Nanobody mutations at the surface of a Microbacterium DUF3562 domain-containing protein

The surface covered by the nanobody was mostly helical. Charged glutamate and arginine side chains lay among nonpolar valine, leucine and proline residues, and a neighbouring loop contributed an aspartate and a phenylalanine. This patch belonged to a DUF3562 domain-containing protein from Microbacterium, of which the sequence below may represent a single domain.

Target sequence: MAMEQVDFDVVVGEIVERLENRYPTKPKEAVRSAVESAYAHFARARVRDFLPVLIEREAKARLERPI

Starting nanobody (VHH) sequence: EVQLVESGGGLVQAGDSLRLSCTASGRTFSTDFIAWFRQAPGKEREFVSVIKVSSGSTDYADSVRGRFSISADSAKNTVYLQMNSLKPEDTAVYYCAVPKKRGGYVSLYAEYYAHWGQGTQVTVSS

Co-folded model of the target and the binder:
Amino acid sequence: MAMEQVDFDVVVGEIVERLENRYPTKPKEAVRSAVESAYAHFARARVRDFLPVLIEREAKARLERPI
Amino acid sequence: EVQLVESGGGLVQAGDSLRLSCTASGRTFSTDFIAWFRQAPGKEREFVSVIKVSSGSTDYADSVRGRFSISADSAKNTVYLQMNSLKPEDTAVYYCAVPKKRGGYVSLYAEYYAHWGQGTQVTVSS
């Protein structure tokens, strides 16, 4: 398995911060939950080069779904 | 230290193709991420595509997936964006940039990128 040198916990933290800034009306826990769910979705994936943007895109989609 | 220059924009009709170039001044970027963004009047810069030059791996915004293709020529320090089946909604100034942080943390959001070129205008008439 080829490992990128990106620490996934660091990536999750950065994406949470980015999305909190973009969705200030969403509860912070909802933002974190969306990012963690997106991370879990891609954790088994073989695609490594773009994991940060894939996680970010999926979390954004989850935050934008109607409740 | 990286300086990027976009070129290849123009006025075309819907359905046409156009190829944009993003050239780095006197430097290889075989190990770097290079992204394309676009900005229509009154809108934020929107992510279009990204390539990891060293591996050739690519990613695309859903709005352009299947129509646009990003590639690199490391010998020429150039990244290309081939745009096929152009639509009026593709009209924008197109920019290339690299991520700000070491380690290549790519993002959908333009504020995490640097070394922006001056942009090249693409206008698609209906």

Residues are numbered sequentially along each chain, not by an antibody convention. In the starting model, the binder's third complementarity-determining loop, CDR3, lay across the helices, meeting target residues that included Glu14, Arg18, Arg22, Val53 and Glu56. CDR2 and binder Phe33 of CDR1 gathered around the target loop bearing Asp49 and Phe50. All structures described here, and all gains, losses and neutral outcomes, were estimated by computation rather than measured. Each variant was made from, and compared with, the current lead, meaning the best design up to that point.

1. Mutating binder Leu108 to Phe, in CDR3, was predicted to destabilize the complex. The leucine had rested against target Val53, Glu56 and Arg57, with a backbone hydrogen bond to Glu56. The variant could not be placed reliably on the target, so its contacts were unknown. A flat, rigid ring may have fitted poorly where a smaller, branched side chain had sat. Leucine was retained.

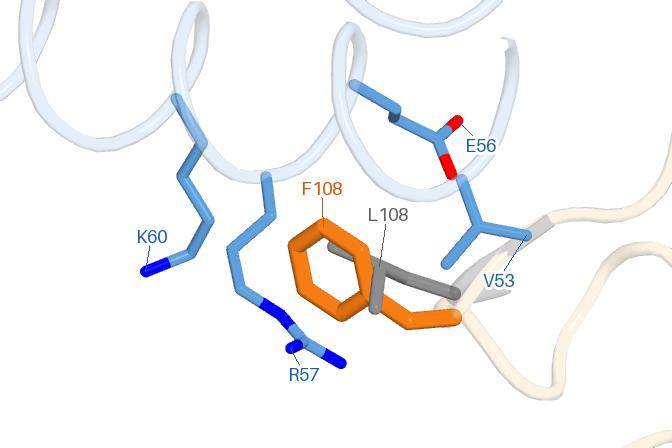
Binder Leu108 to Phe, with the old side chain in gray, the new one in orange, and target Val53, Glu56, Arg57 and Lys60 in blue. Dashes in these pictures mark polar contacts in a single prediction; the text follows the consensus of the predictions, so the two can differ.

2. Changing binder Ser57 to Trp, in CDR2, gave a much poorer predicted binder. The serine had hydrogen-bonded to target Asp49 and lain against both Asp49 and Phe50. No trustworthy arrangement emerged for the variant, but the bulky indole plausibly crowded this target loop. The mutation was dropped.

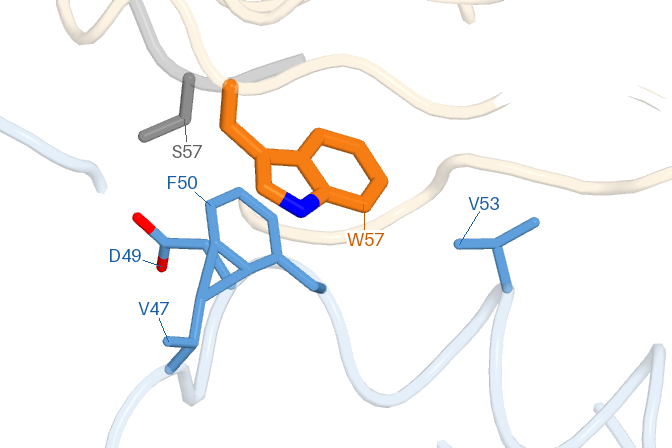
Binder Ser57 to Trp, beside target Val47, Asp49, Phe50 and Val53.

3. The CDR3 mutation Ser107 to Pro was expected to reduce affinity sharply. The binder's serine had formed hydrogen bonds with target Arg18 and Glu56, whereas the variant's binding geometry was uncertain. Proline lacks both a hydroxyl and a backbone amide hydrogen, and it restricts loop shape, any of which could have mattered. The starting design remained the current lead.

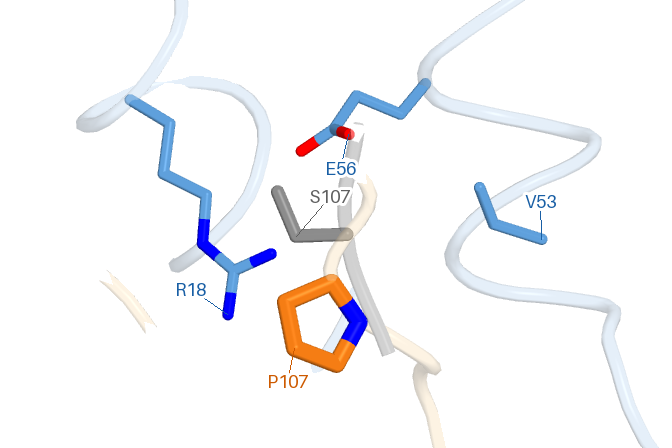
Binder Ser107 to Pro, superimposed on the earlier design's pose, with target Arg18, Val53 and Glu56.

4. With binder Ser107 to Leu, the predicted effect was strongly negative. The model offered no dependable contacts to compare with the serine's. Leucine does not constrain the backbone as proline does, which suggested a problem with the side chain itself: a larger, nonpolar group could not replace the hydrogen bonds to target Arg18 and Glu56. Serine stayed.

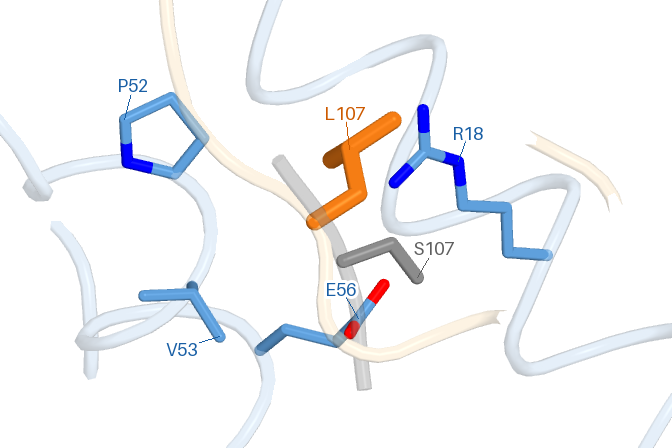
Binder Ser107 to Leu, overlaid on the earlier design's pose, with target Arg18, Pro52, Val53 and Glu56.

5. On mutation of binder Tyr109 to Asp, in CDR3, the modelled interface deteriorated severely. The tyrosine had covered target Leu19, Arg22 and Glu56, and without it the nanobody's position became uncertain. Although aspartate can pair with arginine, here it probably gave up a broad packing surface while bringing negative charge near target Glu56. The variant was set aside.

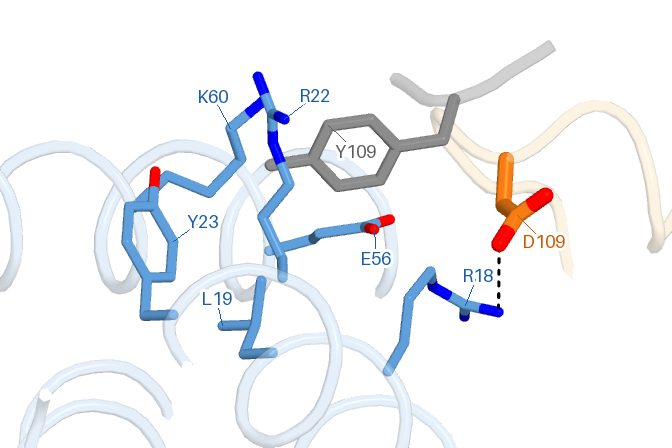
Binder Tyr109 to Asp, among target Arg18, Leu19, Arg22, Tyr23, Glu56 and Lys60.

6. Binder Ser107 to Gly was predicted to destabilize the complex greatly. It removed the hydroxyl available to target Arg18 and Glu56, and no reliable bound structure was obtained. Because glycine cannot crowd its neighbours, bulk alone could not explain the results at this position. Loss of the hydroxyl was the likeliest common cause, although extra flexibility may also have contributed here. The current lead was unchanged.

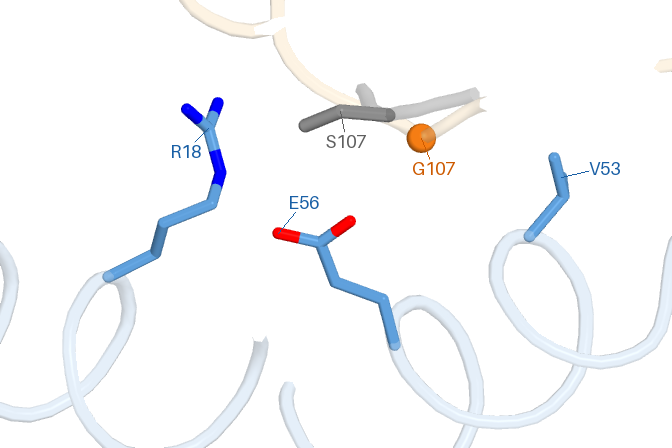
Binder Ser107 to Gly, with target Arg18, Val53 and Glu56.

7. For binder Ser57 to Gly, the predicted effect was essentially neutral. The hydrogen bond to target Asp49 disappeared, and the glycine only grazed target Phe50. This serine's hydroxyl therefore seemed dispensable, unlike that of binder Ser107: seeing a hydrogen bond in a model does not establish its worth. The mutation was not adopted.

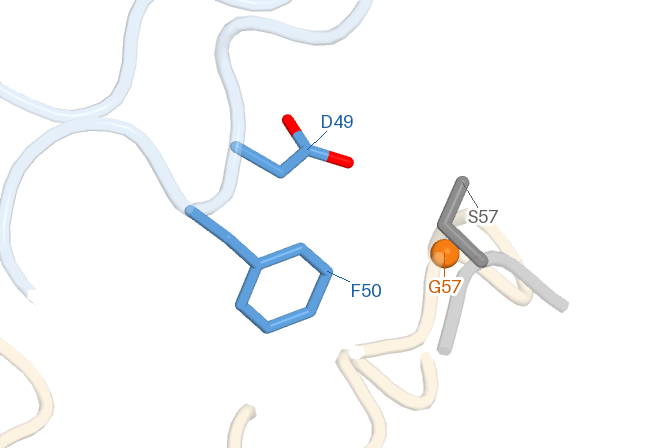
Binder Ser57 to Gly, next to target Asp49 and Phe50.

8. Mutating binder Thr58 to Gly, in CDR2, produced a better predicted binder. Both residues made only marginal contact with target Phe50, and neighbouring binder Ser57 lost its packing against target Asp49, so the contacts did not explain the gain. Glycine may have allowed a more comfortable backbone conformation. This variant became the current lead.

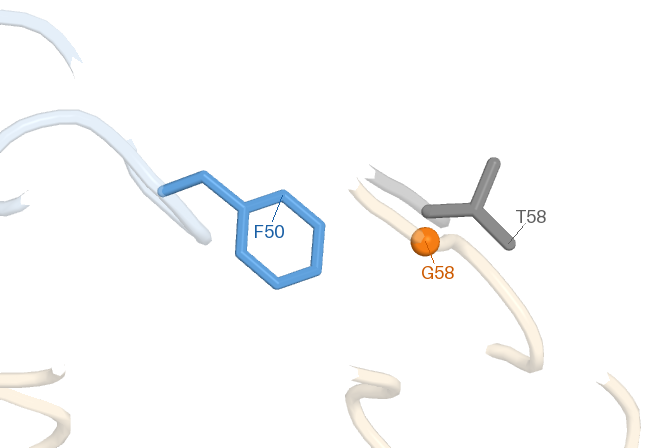
Binder Thr58 to Gly, near target Phe50.

9. Binder Tyr112 to Phe, in CDR3, was expected to reduce affinity. Either ring lay against target Arg18, so that contact did not account for the difference. The missing hydroxyl may have been useful in these polar surroundings, which included target Asn21. The current lead kept its tyrosine.

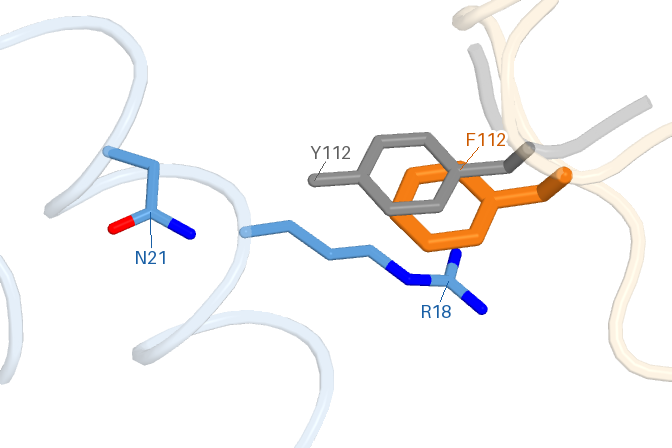
Binder Tyr112 to Phe, with target Arg18 and Asn21.

10. With binder Tyr109 to Trp, the modelled interface improved. Tryptophan kept the tyrosine's partners, target Leu19, Arg22 and Glu56. Elsewhere, binder Val106 gained packing against target Phe50, while binder Lys101 lost its packing against target Glu14. Together with the aspartate result, this suggested a preference for a broad aromatic face, able to cover both the leucine and the nonpolar stems of charged side chains. Trp109 was carried forward alongside Gly58.

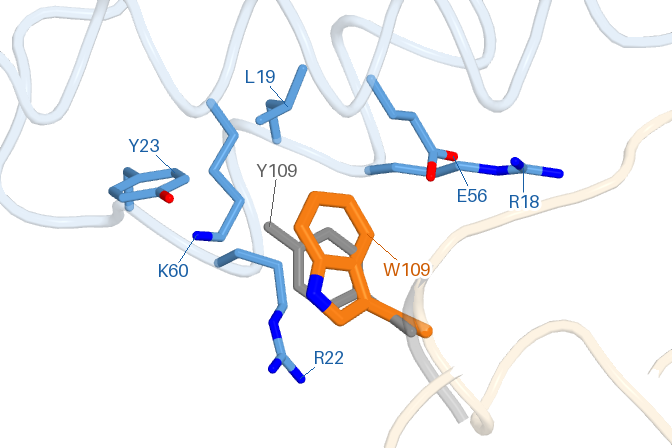
Binder Tyr109 to Trp, among target Arg18, Leu19, Arg22, Tyr23, Glu56 and Lys60.

11. Changing binder Ser107 to Tyr yielded a far poorer predicted binder. In the current lead, the serine hydrogen-bonded to target Glu56; the variant could not be positioned with confidence. Tyrosine also has a hydroxyl, but holds it at the far end of a large ring. The site apparently needed that group close to the backbone, and serine was kept.

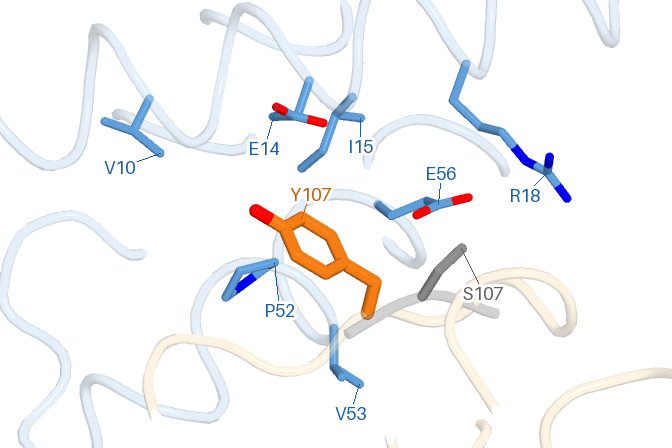
Binder Ser107 to Tyr, with surrounding target residues including Glu14, Arg18, Pro52, Val53 and Glu56.

12. Binder Ser57 to Pro left the expected affinity about the same. The serine, which by then packed only against target Phe50, gave way to a proline that scarcely reached it. Binder Phe33 gained contact with target Asp49, while binder Lys52 lost contact with target Phe50. These shifts may have offset one another, and the current lead stood.

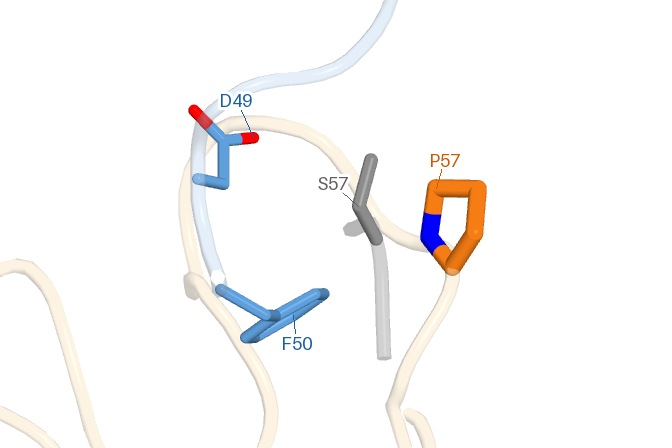
Binder Ser57 to Pro, beside target Asp49 and Phe50.

13. The CDR3 mutation Tyr105 to Trp was predicted to stabilize the complex. In the current lead, the binder's tyrosine lay against target Glu14 and made a backbone hydrogen bond to target Arg18. Tryptophan preserved these interactions and also reached target Val10, Val11 and Pro52. Tyrosine had touched part of that nonpolar patch in the starting model, but the larger indole probably covered it more effectively. Trp105 joined Gly58 and Trp109 in the current lead.

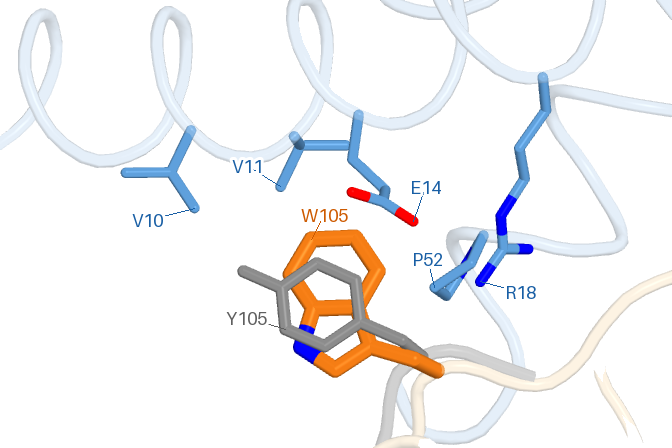
Binder Tyr105 to Trp, with target Val10, Val11, Glu14, Arg18 and Pro52.

14. For binder Val106 to Asn, in CDR3, the predicted effect was negative. Asparagine retained the valine's backbone hydrogen bond to target Arg18 and its packing against target Phe50 and Val53. It added contact with target Pro52 and hydrogen bonds to the target backbone at Asp49 and Val53. Elsewhere, binder Phe47 met target Val53 and binder Ser107 regained its hydrogen bond to target Arg18, but that arginine lost its bond to the binder's Trp105 backbone and its packing with Trp109. Those losses, or the cost of stripping water from an amide at a nonpolar site, may have outweighed the additions. Valine was retained.

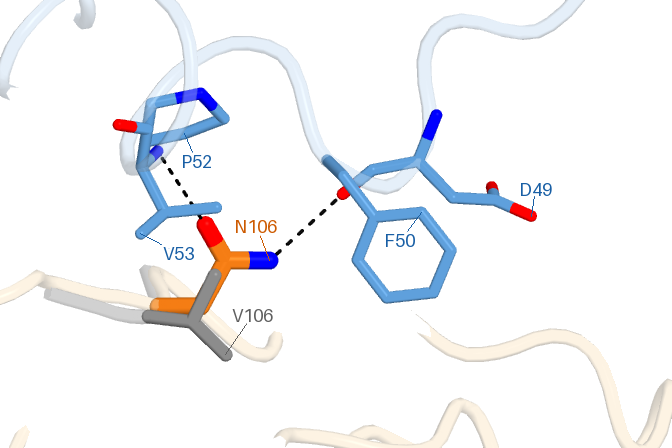
Binder Val106 to Asn, with target Asp49, Phe50, Pro52 and Val53.

15. On changing binder Asp59 to Met, in CDR2, the modelled interface deteriorated. Aspartate had touched target Phe50 and formed a salt bridge with target Arg57. Methionine lay against target Phe50, Val53 and Leu54 but could not supply the charge pair. Binder Tyr60 gained a backbone hydrogen bond to target Arg57 and binder Trp109 reached target Lys60, while binder Val106 lost its packing with target Phe50. The salt bridge was plausibly worth more than the added nonpolar contact, and aspartate stayed.

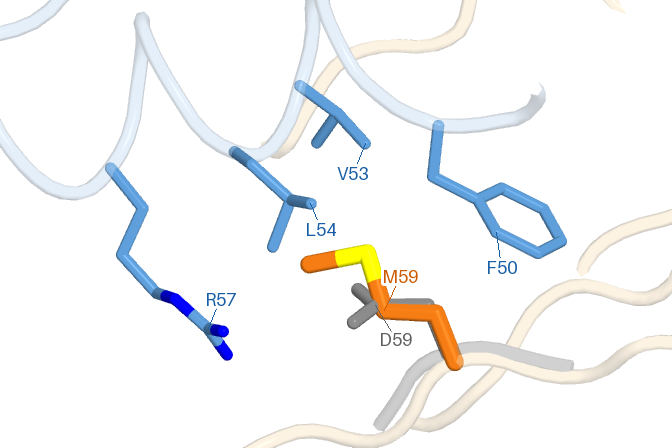
Binder Asp59 to Met, with target Phe50, Val53, Leu54 and Arg57.

16. Binder Ser57 to Arg made no appreciable difference to the predicted stability of the complex. Arginine maintained the serine's contact with target Phe50 and extended to target Val47, but formed no salt bridge with nearby target Asp49. Its flexible chain perhaps found room without contributing much. The mutation was not carried forward.

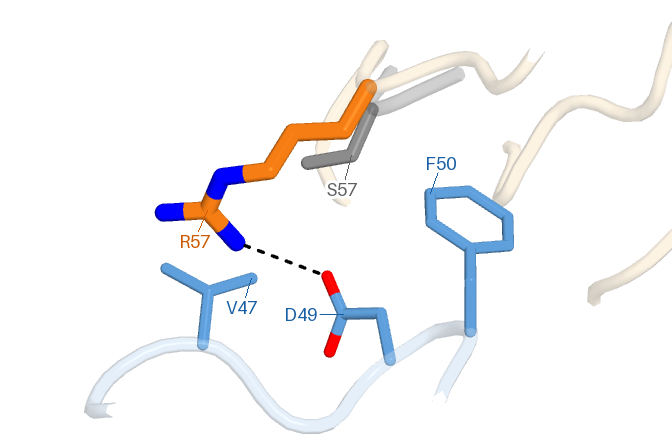
Binder Ser57 to Arg, beside target Val47, Asp49 and Phe50.

17. Mutating binder Ser57 to Ile was expected to reduce affinity. Isoleucine rested against target Phe50 just as serine had, leaving the result unexplained by contacts. Since glycine, proline and arginine were tolerated and tryptophan was not, the position may have been sensitive to a large rigid ring or to branching near the backbone. The current lead was retained.

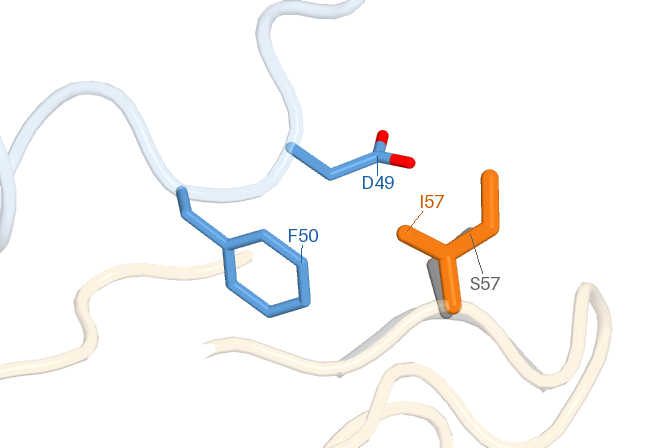
Binder Ser57 to Ile, next to target Asp49 and Phe50.

The best design overall was variant 13, which combined Thr58 to Gly, Tyr105 to Trp and Tyr109 to Trp. It was a far better predicted binder than the starting nanobody, and its interface was modelled with confidence.

Final nanobody sequence: EVQLVESGGGLVQAGDSLRLSCTASGRTFSTDFIAWFRQAPGKEREFVSVIKVSSGSGDYADSVRGRFSISADSAKNTVYLQMNSLKPEDTAVYYCAVPKKRGGWVSLWAEYYAHWGQGTQVTVSS

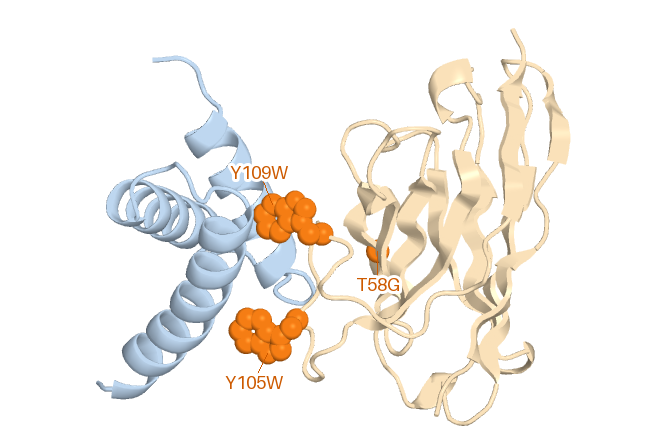
The whole final complex, with the target in pale blue, the binder in pale orange, and the side chains that differ from the start as orange spheres.

For this target, the predictions favored a CDR3 with large aromatic residues flanking a closely fitted centre. Binder Trp105 covered target Val10, Val11, Glu14 and Pro52, while binder Trp109 covered target Arg18, Leu19, Arg22 and Glu56. Between them, the preferred binder residues were nonpolar Val106 against target Phe50 and Val53, small Ser107 hydrogen-bonded to target Glu56, and aliphatic Leu108 beside target Val53. Binder position 112 did better with tyrosine, which hydrogen-bonded to target Asn21 in the final model.

Around this core, binder Phe33 and CDR2 surrounded target Phe50, with glycine favored over threonine at binder position 58 and binder Asp59 paired with target Arg57. Further modelled salt bridges, untested by mutation, joined binder Lys52 to target Asp49, binder Lys101 to target Glu14, and binder Glu44 and Glu111 to target Arg22. The predictions argued most strongly against replacing binder Ser107, or placing aspartate at 109 or tryptophan at 57. They also disfavored isoleucine at 57, phenylalanine at 108 or 112, and, despite their additional contacts, asparagine at 106 and methionine at 59.